# A nanobody against a beta-hydroxyacyl-ACP dehydratase

The starting design is a 112-residue nanobody that lies across several strands and adjoining loops of a beta-hydroxyacyl-ACP dehydratase from unclassified Spirochaetota. Structures and binding effects alike are computed, so they are plausible estimates rather than measurements.

Target sequence: MREINIDIENLIPHRNSMKLLDEIVEIDDNHCITSATVSPDWPLVEDGYASPIILIELAAQTAGVSFGWHEQRKGKKAKAGRGWLVGIKSAEFLKDKIPLQARIVTMVEERRSDEVYAEIAGTAKLGNETIAEMVLQVFRPENE

Starting design: EVQLVESGGGLVQAGGSLRLSCVASGISLEGEILAWYRQPPGNERDWVATIFDERTFYADSVKGRFTVSRDNAKNTLYLQMNSLEPEDTATYYCWDIDEKIWGQGTLVTVSS

In silico complex, binder last:
């Protein structure tokens, strides 16, 4: 991958304040790294802080980018809303609240998958500090 | 001021090995997300390897031949390059993803 010049809105259905990701930092067959800066327009922001639960959404959107990227490389059009988060196998939050303007870097890695099921390991960082680790379960139907 | 300085490049014959170093000053590399990129002559920079905590990721072209590692005590990122091929000829850069800074690069030339 030379330079990542990818419009995130072509890969996931999220728009406006629900699109949390700002940049695809790195992507290959097995991992994706994104960045996002906490905005007052985000869901789950109150009194100058985001709930750490937003970190699950960052990982989910990052996984969506990864899925959309792989589908585009196969010559298929990514369908908005393909794939559902069907479970959280684990989630550990290491920070109680996330300040406005914090730049969160999120990495996802596919640990297990078959044609319709994947386990996605997610890690979120603020600077060099890990602030969440999680394993998400995603169902991605083949049709549509 | 944060700086990354690469070293260890040079001329090597095909099949040889080199170890590149990237020494940081102004920040601790512990916990940073770090990558190696390379720029072949006349081409764009290509991703080579990334280290994210205990996880490492490699471009297909170098997998099995290159190893990225970090020594926190020396504040240094390494790239061990084995079984070098002429196609590995490039200027190699280290990159700190969160700080968005590059080193100045170190040239690796692999002759056949």
């Amino acid at each position: 991958m030379r330079e990542i010049n990818i419009d995130i809105e072509n890969l996931i259905p999220h728009r406006n304040s629900m699109k949390l990701l700002d940049e695809i930092v790195e992507i290959d067959d097995n991992h994706c790294i994104t960045s996002a800066t906490v905005s007052p327009d985000w869901p789950l922001v109150e009194d100058g802080y985001a709930s750490p639960i937003i970190l699950i959404e960052l990982a989910a959107q990052t996984a969506g980018v990864s899925f959309g990227w792989h589908e585009q490389r196969k010559g298929k059009k990514a369908k908005a809303g393909r794939g559902w988060l069907v479970g959280i196998k684990s989630a550990e939050f290491l920070k109680d609240k996330i300040p406005l303007q914090a730049r969160i870097v999120t990495m996802v890695e596919e640990r297990r998958s078959d044609e319709v099921y994947a386990e996605i390991a997610g890690t979120a960082k603020l600077g060099n500090e890990t602030i969440a680790e999680m394993v998400l379960q995603v169902f991605r139907p083949e049709n549509e | 001021e944060v700086q990354l300085v690469e070293s260890g490049g040079g001329l090597v014959q095909a099949g040889g090995s080199l170890r590149l170093s990237c020494v940081a000053s102004g920040i601790s590399l512990e916990g940073e997300i770090l990558a190696w990129y390379r720029q072949p002559p006349g081409n764009e920079r290509d991703w080579v390897a990334t280290i994210f905590d205990e996880r490492t990721f490699y471009a297909d072209s170098v997998k099995g031949r290159f190893t990225v590692s970090r020594d926190n005590a020396k504040n240094t990122l390494y790239l061990q390059m084995n079984s070098l091929e002429p196609e590995d000829t490039a200027t190699y850069y280290c990159w700190d993803i969160d700080e968005k800074i590059w080193g100045q690069g170190t040239l690796v030339t692999v002759s056949s």

Numbering is sequential along each chain, not by an antibody scheme. The binder's CDR2 rests F52 on target M107, T123 and K125, and F57 on target H31, M107 and E109. Beside these rings, binder D53 and R55 form salt bridges with target K125 and E109, respectively, while binder W47 and T50 hydrogen-bond to target E26. The CDR1 backbone bonds to target K125 and N128. In CDR3, D98 pairs with target R103, and K100 with target E23.

Every substitution below is in the binder. Each design is made from, and compared with, the best so far, called the reference.

## CDR2 and CDR1 along the target surface

With D53->H, predicted affinity is far lower. The aspartate pairs with target K125, whereas histidine is bulkier and mostly neutral. Loss of that charge pair is a likely cause, although the new pose is too uncertain to inspect.

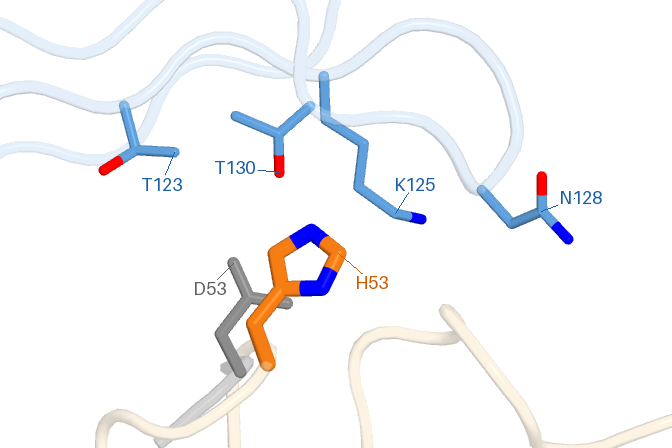
D53->H near target T123, K125, N128 and T130, with the old side chain gray, the new one orange and target residues blue. The close-ups each come from a single predicted structure, whose polar contacts are dashed; the discussion ignores those that don't recur across predictions.

E30->I leaves predicted affinity about the same. Position 30 holds target N128 through its backbone, which isoleucine does equally well. A salt bridge between binder D46 and target R2 disappears at no evident cost. The substitution is not kept.

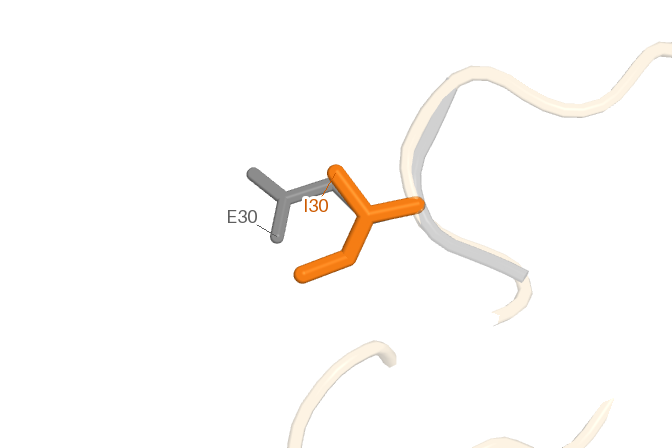
E30->I, with no target residue near enough to be drawn.

A35->G also makes little difference to predicted affinity and is set aside. Alanine only grazes target E26, so there is presumably little to lose when glycine leaves it. New contacts from binder I97 and K100 to target R103 bring no clear net gain.

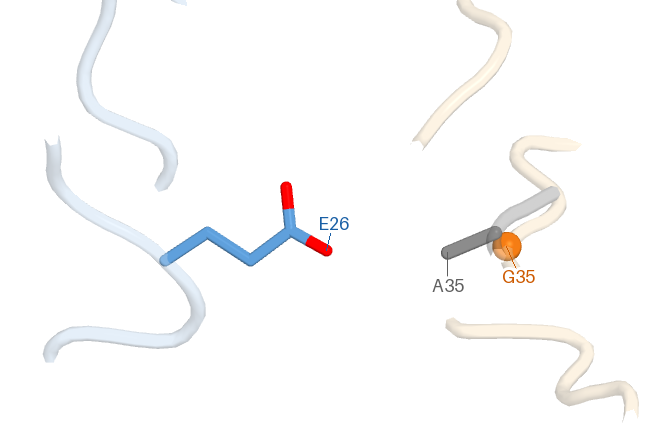
A35->G beside target E26.

## The CDR3 and CDR1 flanks

K100->N lowers predicted affinity. Lysine bridges to target E23, despite lying near the positive R103, while asparagine finds no lasting partner. Binder Y37 and W95 gain contacts, but the salt bridges from binder D46 to target R2 and binder D98 to target R103 vanish. The cost may come from this wider rearrangement as well as the local loss.

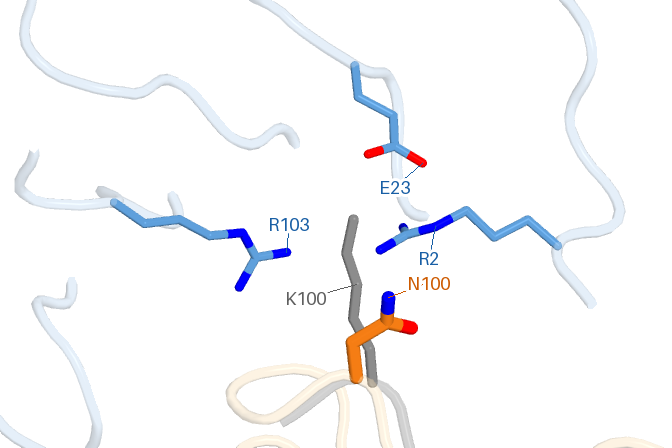
K100->N with target R2, E23 and R103.

For E30->S + G31->N + E32->D, predicted affinity is lower. Binder N31 keeps the backbone bond to target K125 and leans on target N128, but S30 and D32 only brush that residue. Binder D98 also loses its backbone bond and salt bridge to target R103. No single substitution can be blamed.

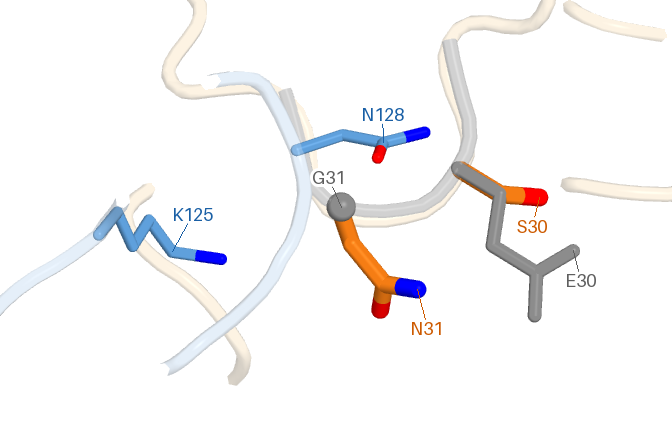
G31->N and E30->S with target K125 and N128.

K100->D gives lower predicted affinity. The short acid pairs with target R2 in place of E23. Binder Y37 and W95 again gain contacts, but W47 loses its hydrogen bond to target E26, D98 loses its bridge to target R103, and E44 approaches the like-charged target E3. The new pairing apparently cannot offset these shifts, and the starting design remains the reference.

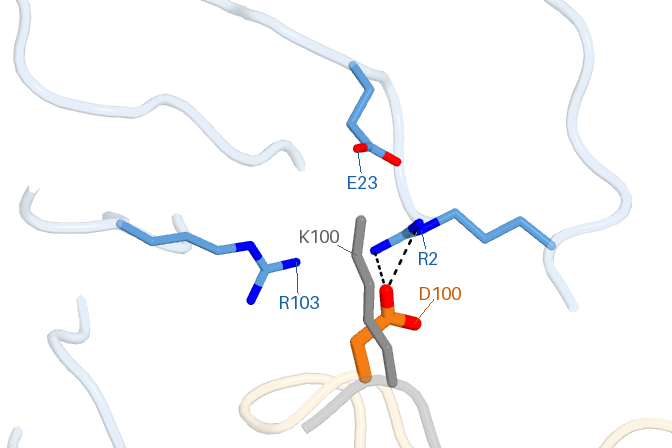
K100->D with target R2, E23 and R103.

## The strand surface around target M107 and K125

After R55->N, predicted affinity is much lower. Arginine reaches target E109 with a long, positive side chain, and asparagine has neither the length nor the charge. No reliable pose emerges, so the missing salt bridge is an inferred explanation.

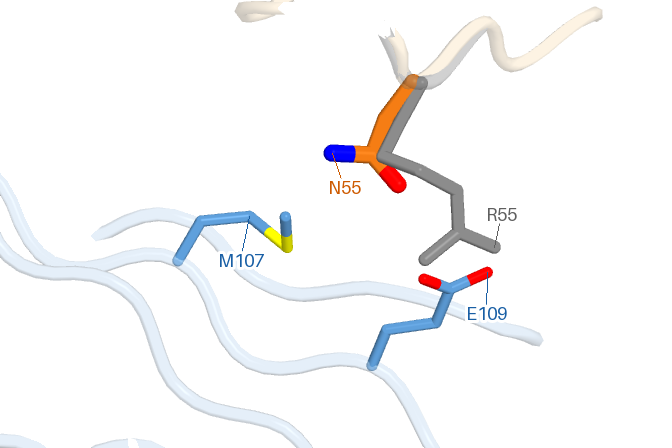
R55->N laid onto the reference pose, with target M107 and E109.

The design with F52->Q has far lower predicted affinity. Phenylalanine covers target M107, T123 and K125, all of which offer nonpolar surface, lysine through its hydrocarbon stem. Flexible, polar glutamine probably covers this patch poorly, though its contacts cannot be assigned with confidence.

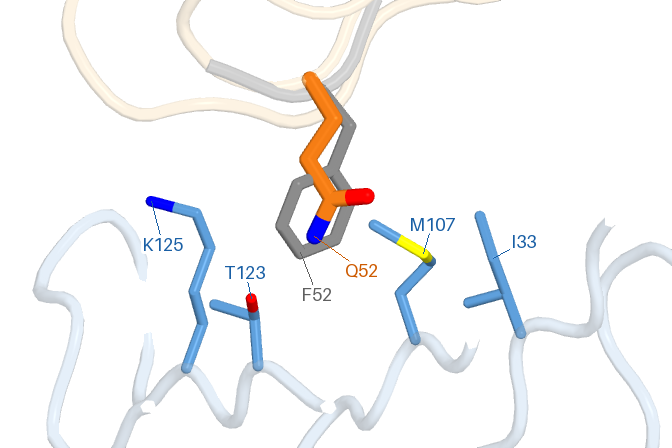
F52->Q laid onto the reference pose, with target I33, M107, T123 and K125.

F52->W yields higher predicted affinity and becomes the reference. Tryptophan retains the contacts with target M107, T123 and K125 and extends to target I33, V105 and T106. Taken with the glutamine result, this suggests that the patch rewards a broad aromatic face and has more room than phenylalanine fills.

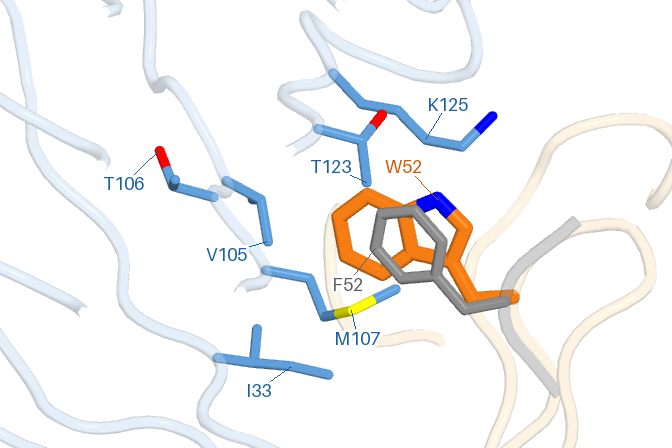
F52->W with target I33, V105, T106, M107, T123 and K125.

R55->Y sharply lowers predicted affinity. In the reference, arginine pairs with target E109, albeit close to the like-charged R111; with tyrosine, the binder cannot be placed reliably. Since both a small and a large neutral residue fare badly, charge seems to matter more here than bulk.

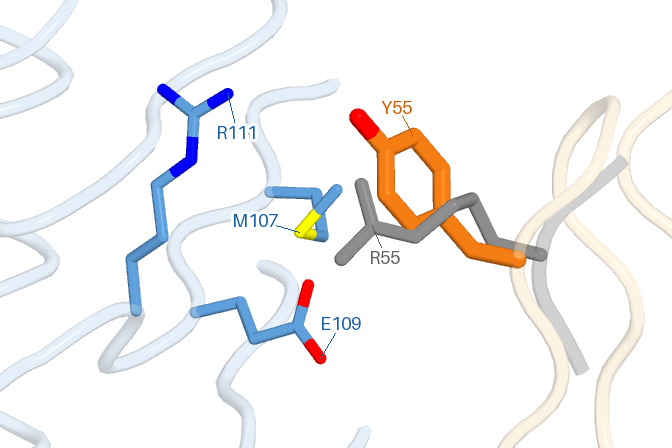
R55->Y with target M107, E109 and R111.

With I33->P, predicted affinity is higher, and proline joins W52 in the reference. The binder's isoleucine touches target V105 and K125, whereas proline touches only K125. Elsewhere, binder I97 reaches target I33, R55 is no longer close to target R111, and D98 loses its bridge to target R103. These mixed changes do not clearly explain the gain; proline may steady CDR1 in a suitable shape.

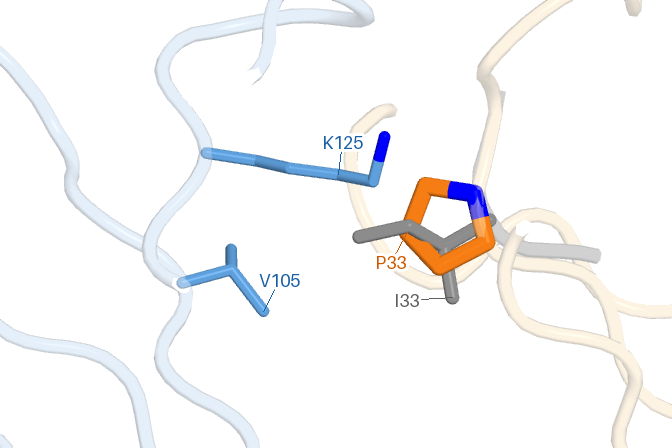
Binder I33->P with target V105 and K125.

R55->S + Y58->F + D98->E leaves predicted affinity far lower. Binder E98 adds a salt bridge to target R103, packing against V105 and a bond to the G127 backbone, while position 58 still only skims target D28. However, S55 hardly reaches target E109, W47 loses its bond to target E26, and I97 leaves target V25. The other substitutions at position 55 make serine the leading suspect, though this design does not isolate it.

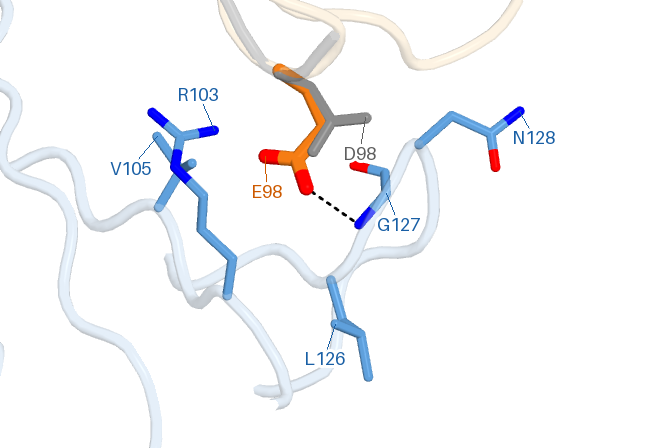
D98->E with target R103, V105, L126, G127 and N128.

## The rim near target R103 and N128

Under D98->I, predicted affinity is essentially unchanged. Isoleucine preserves the backbone bond to target R103 and the contact with G127, and adds nonpolar packing against V105. That gain may be cancelled as binder W52 leaves target T106 and binder I97 loses its hold on target V25 and its backbone bond to R103. The reference stands.

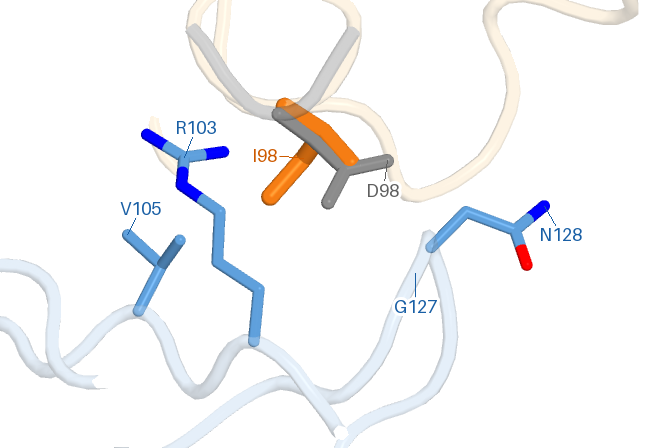
D98->I with target R103, V105, G127 and N128.

K100->E holds predicted affinity about level and is not adopted. Attraction and repulsion trade places: glutamate bridges to target R103 and sits near the like-charged E23, the reverse of lysine. Asparagine and aspartate pair with neither, which may explain their poorer showing, although they belong to an earlier reference.

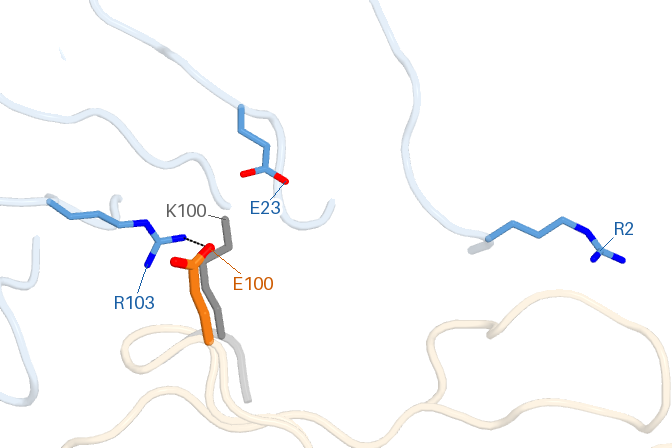
K100->E with target R2, E23 and R103.

G31->E results in lower predicted affinity. The backbone bond to target K125 survives and glutamate adds contact with target N128, while binder I97 slips off target V25. The local contacts do not explain the decline. Glycine may allow a loop shape that larger residues resist, which would also fit the design containing N31.

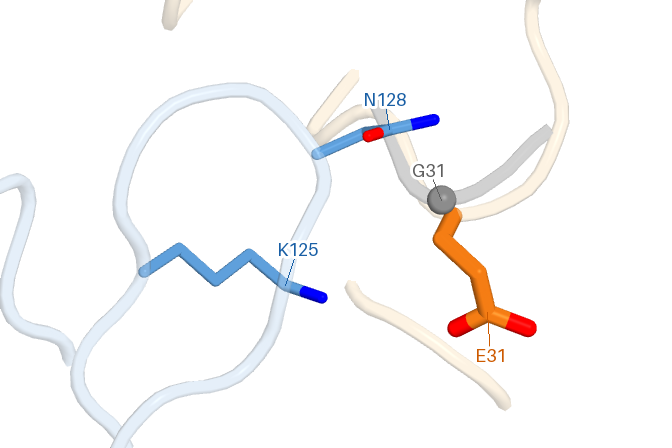
G31->E with target K125 and N128.

For E32->D + D98->I + K100->E, predicted affinity is higher, and all three enter the reference. Binder D32 largely withdraws from target N128, I98 lies against target V105 and G127, and E100 bridges to target R103; binder I97 loses contact with target I33. Perhaps removing the acid at 98 makes an acid at 100 more welcome. Neither substitution helps alone, however, and the share of D32 is unknown, so the gain belongs to the combination.

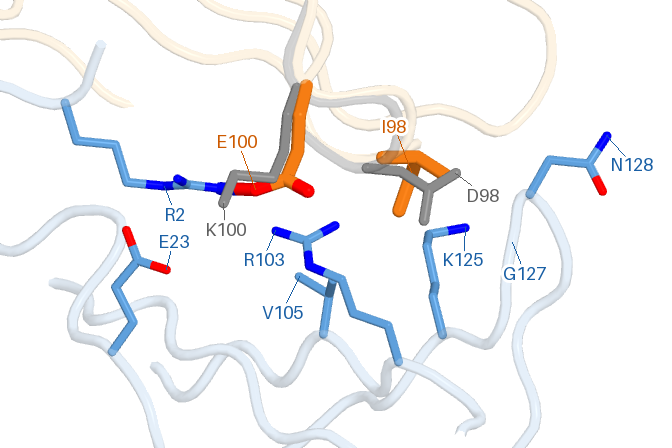
D98->I and K100->E with target R2, E23, R103, V105, K125, G127 and N128.

## CDR2 from target E26 to E109

T50->P + D53->G + F57->G makes predicted affinity far lower and is discarded. It removes the hydroxyl that bonds to target E26, the charge that pairs with target K125 and the ring that covers target H31, M107 and E109. Proline and glycine may also disturb the backbone. The pose is uncertain, and these effects cannot be separated.

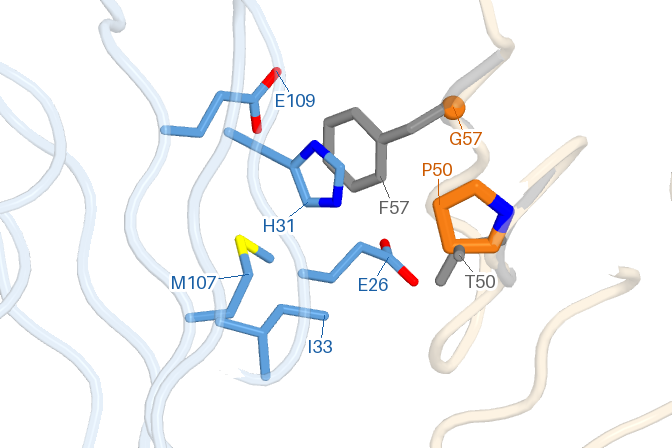
T50->P and F57->G laid onto the reference pose, with target E26, H31, I33, M107 and E109.

## The whole interface

The best design carries E32->D + I33->P + F52->W + D98->I + K100->E. Its predicted affinity is far higher than that of the start, and its interface is modelled with confidence.

Final design: EVQLVESGGGLVQAGGSLRLSCVASGISLEGDPLAWYRQPPGNERDWVATIWDERTFYADSVKGRFTVSRDNAKNTLYLQMNSLEPEDTATYYCWDIIEEIWGQGTLVTVSS

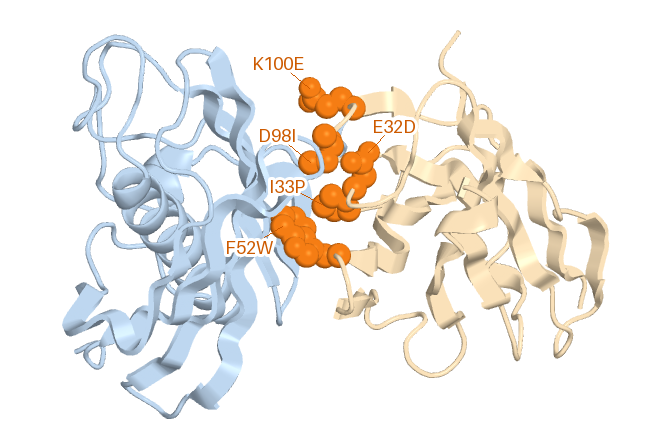
The final complex, with the target pale blue, the binder pale orange and side chains that differ from the start as orange spheres.

The predictions favor a binder anchored by CDR2: a large aromatic residue at 52, best tryptophan among those tried, with aspartate at 53 facing target K125 and arginine at 55 facing target E109. Binder W47 and T50 supply hydrogen bonds to target E26, and F57 adds aromatic packing, although none of these is varied alone.

In CDR1, the predictions favor glycine at 31 and proline at 33, while position 30, which binds through its backbone, tolerates isoleucine. In CDR3, they favor nonpolar I98 against target V105 and acidic E100 against target R103, introduced together with D32 in CDR1.

The changes they disfavor most are neutralizing binder position 53 or 55 and replacing the ring at 52 with a flexible polar side chain. Glutamate at 31 and a short asparagine or aspartate at 100 carry smaller predicted costs, but are also best avoided.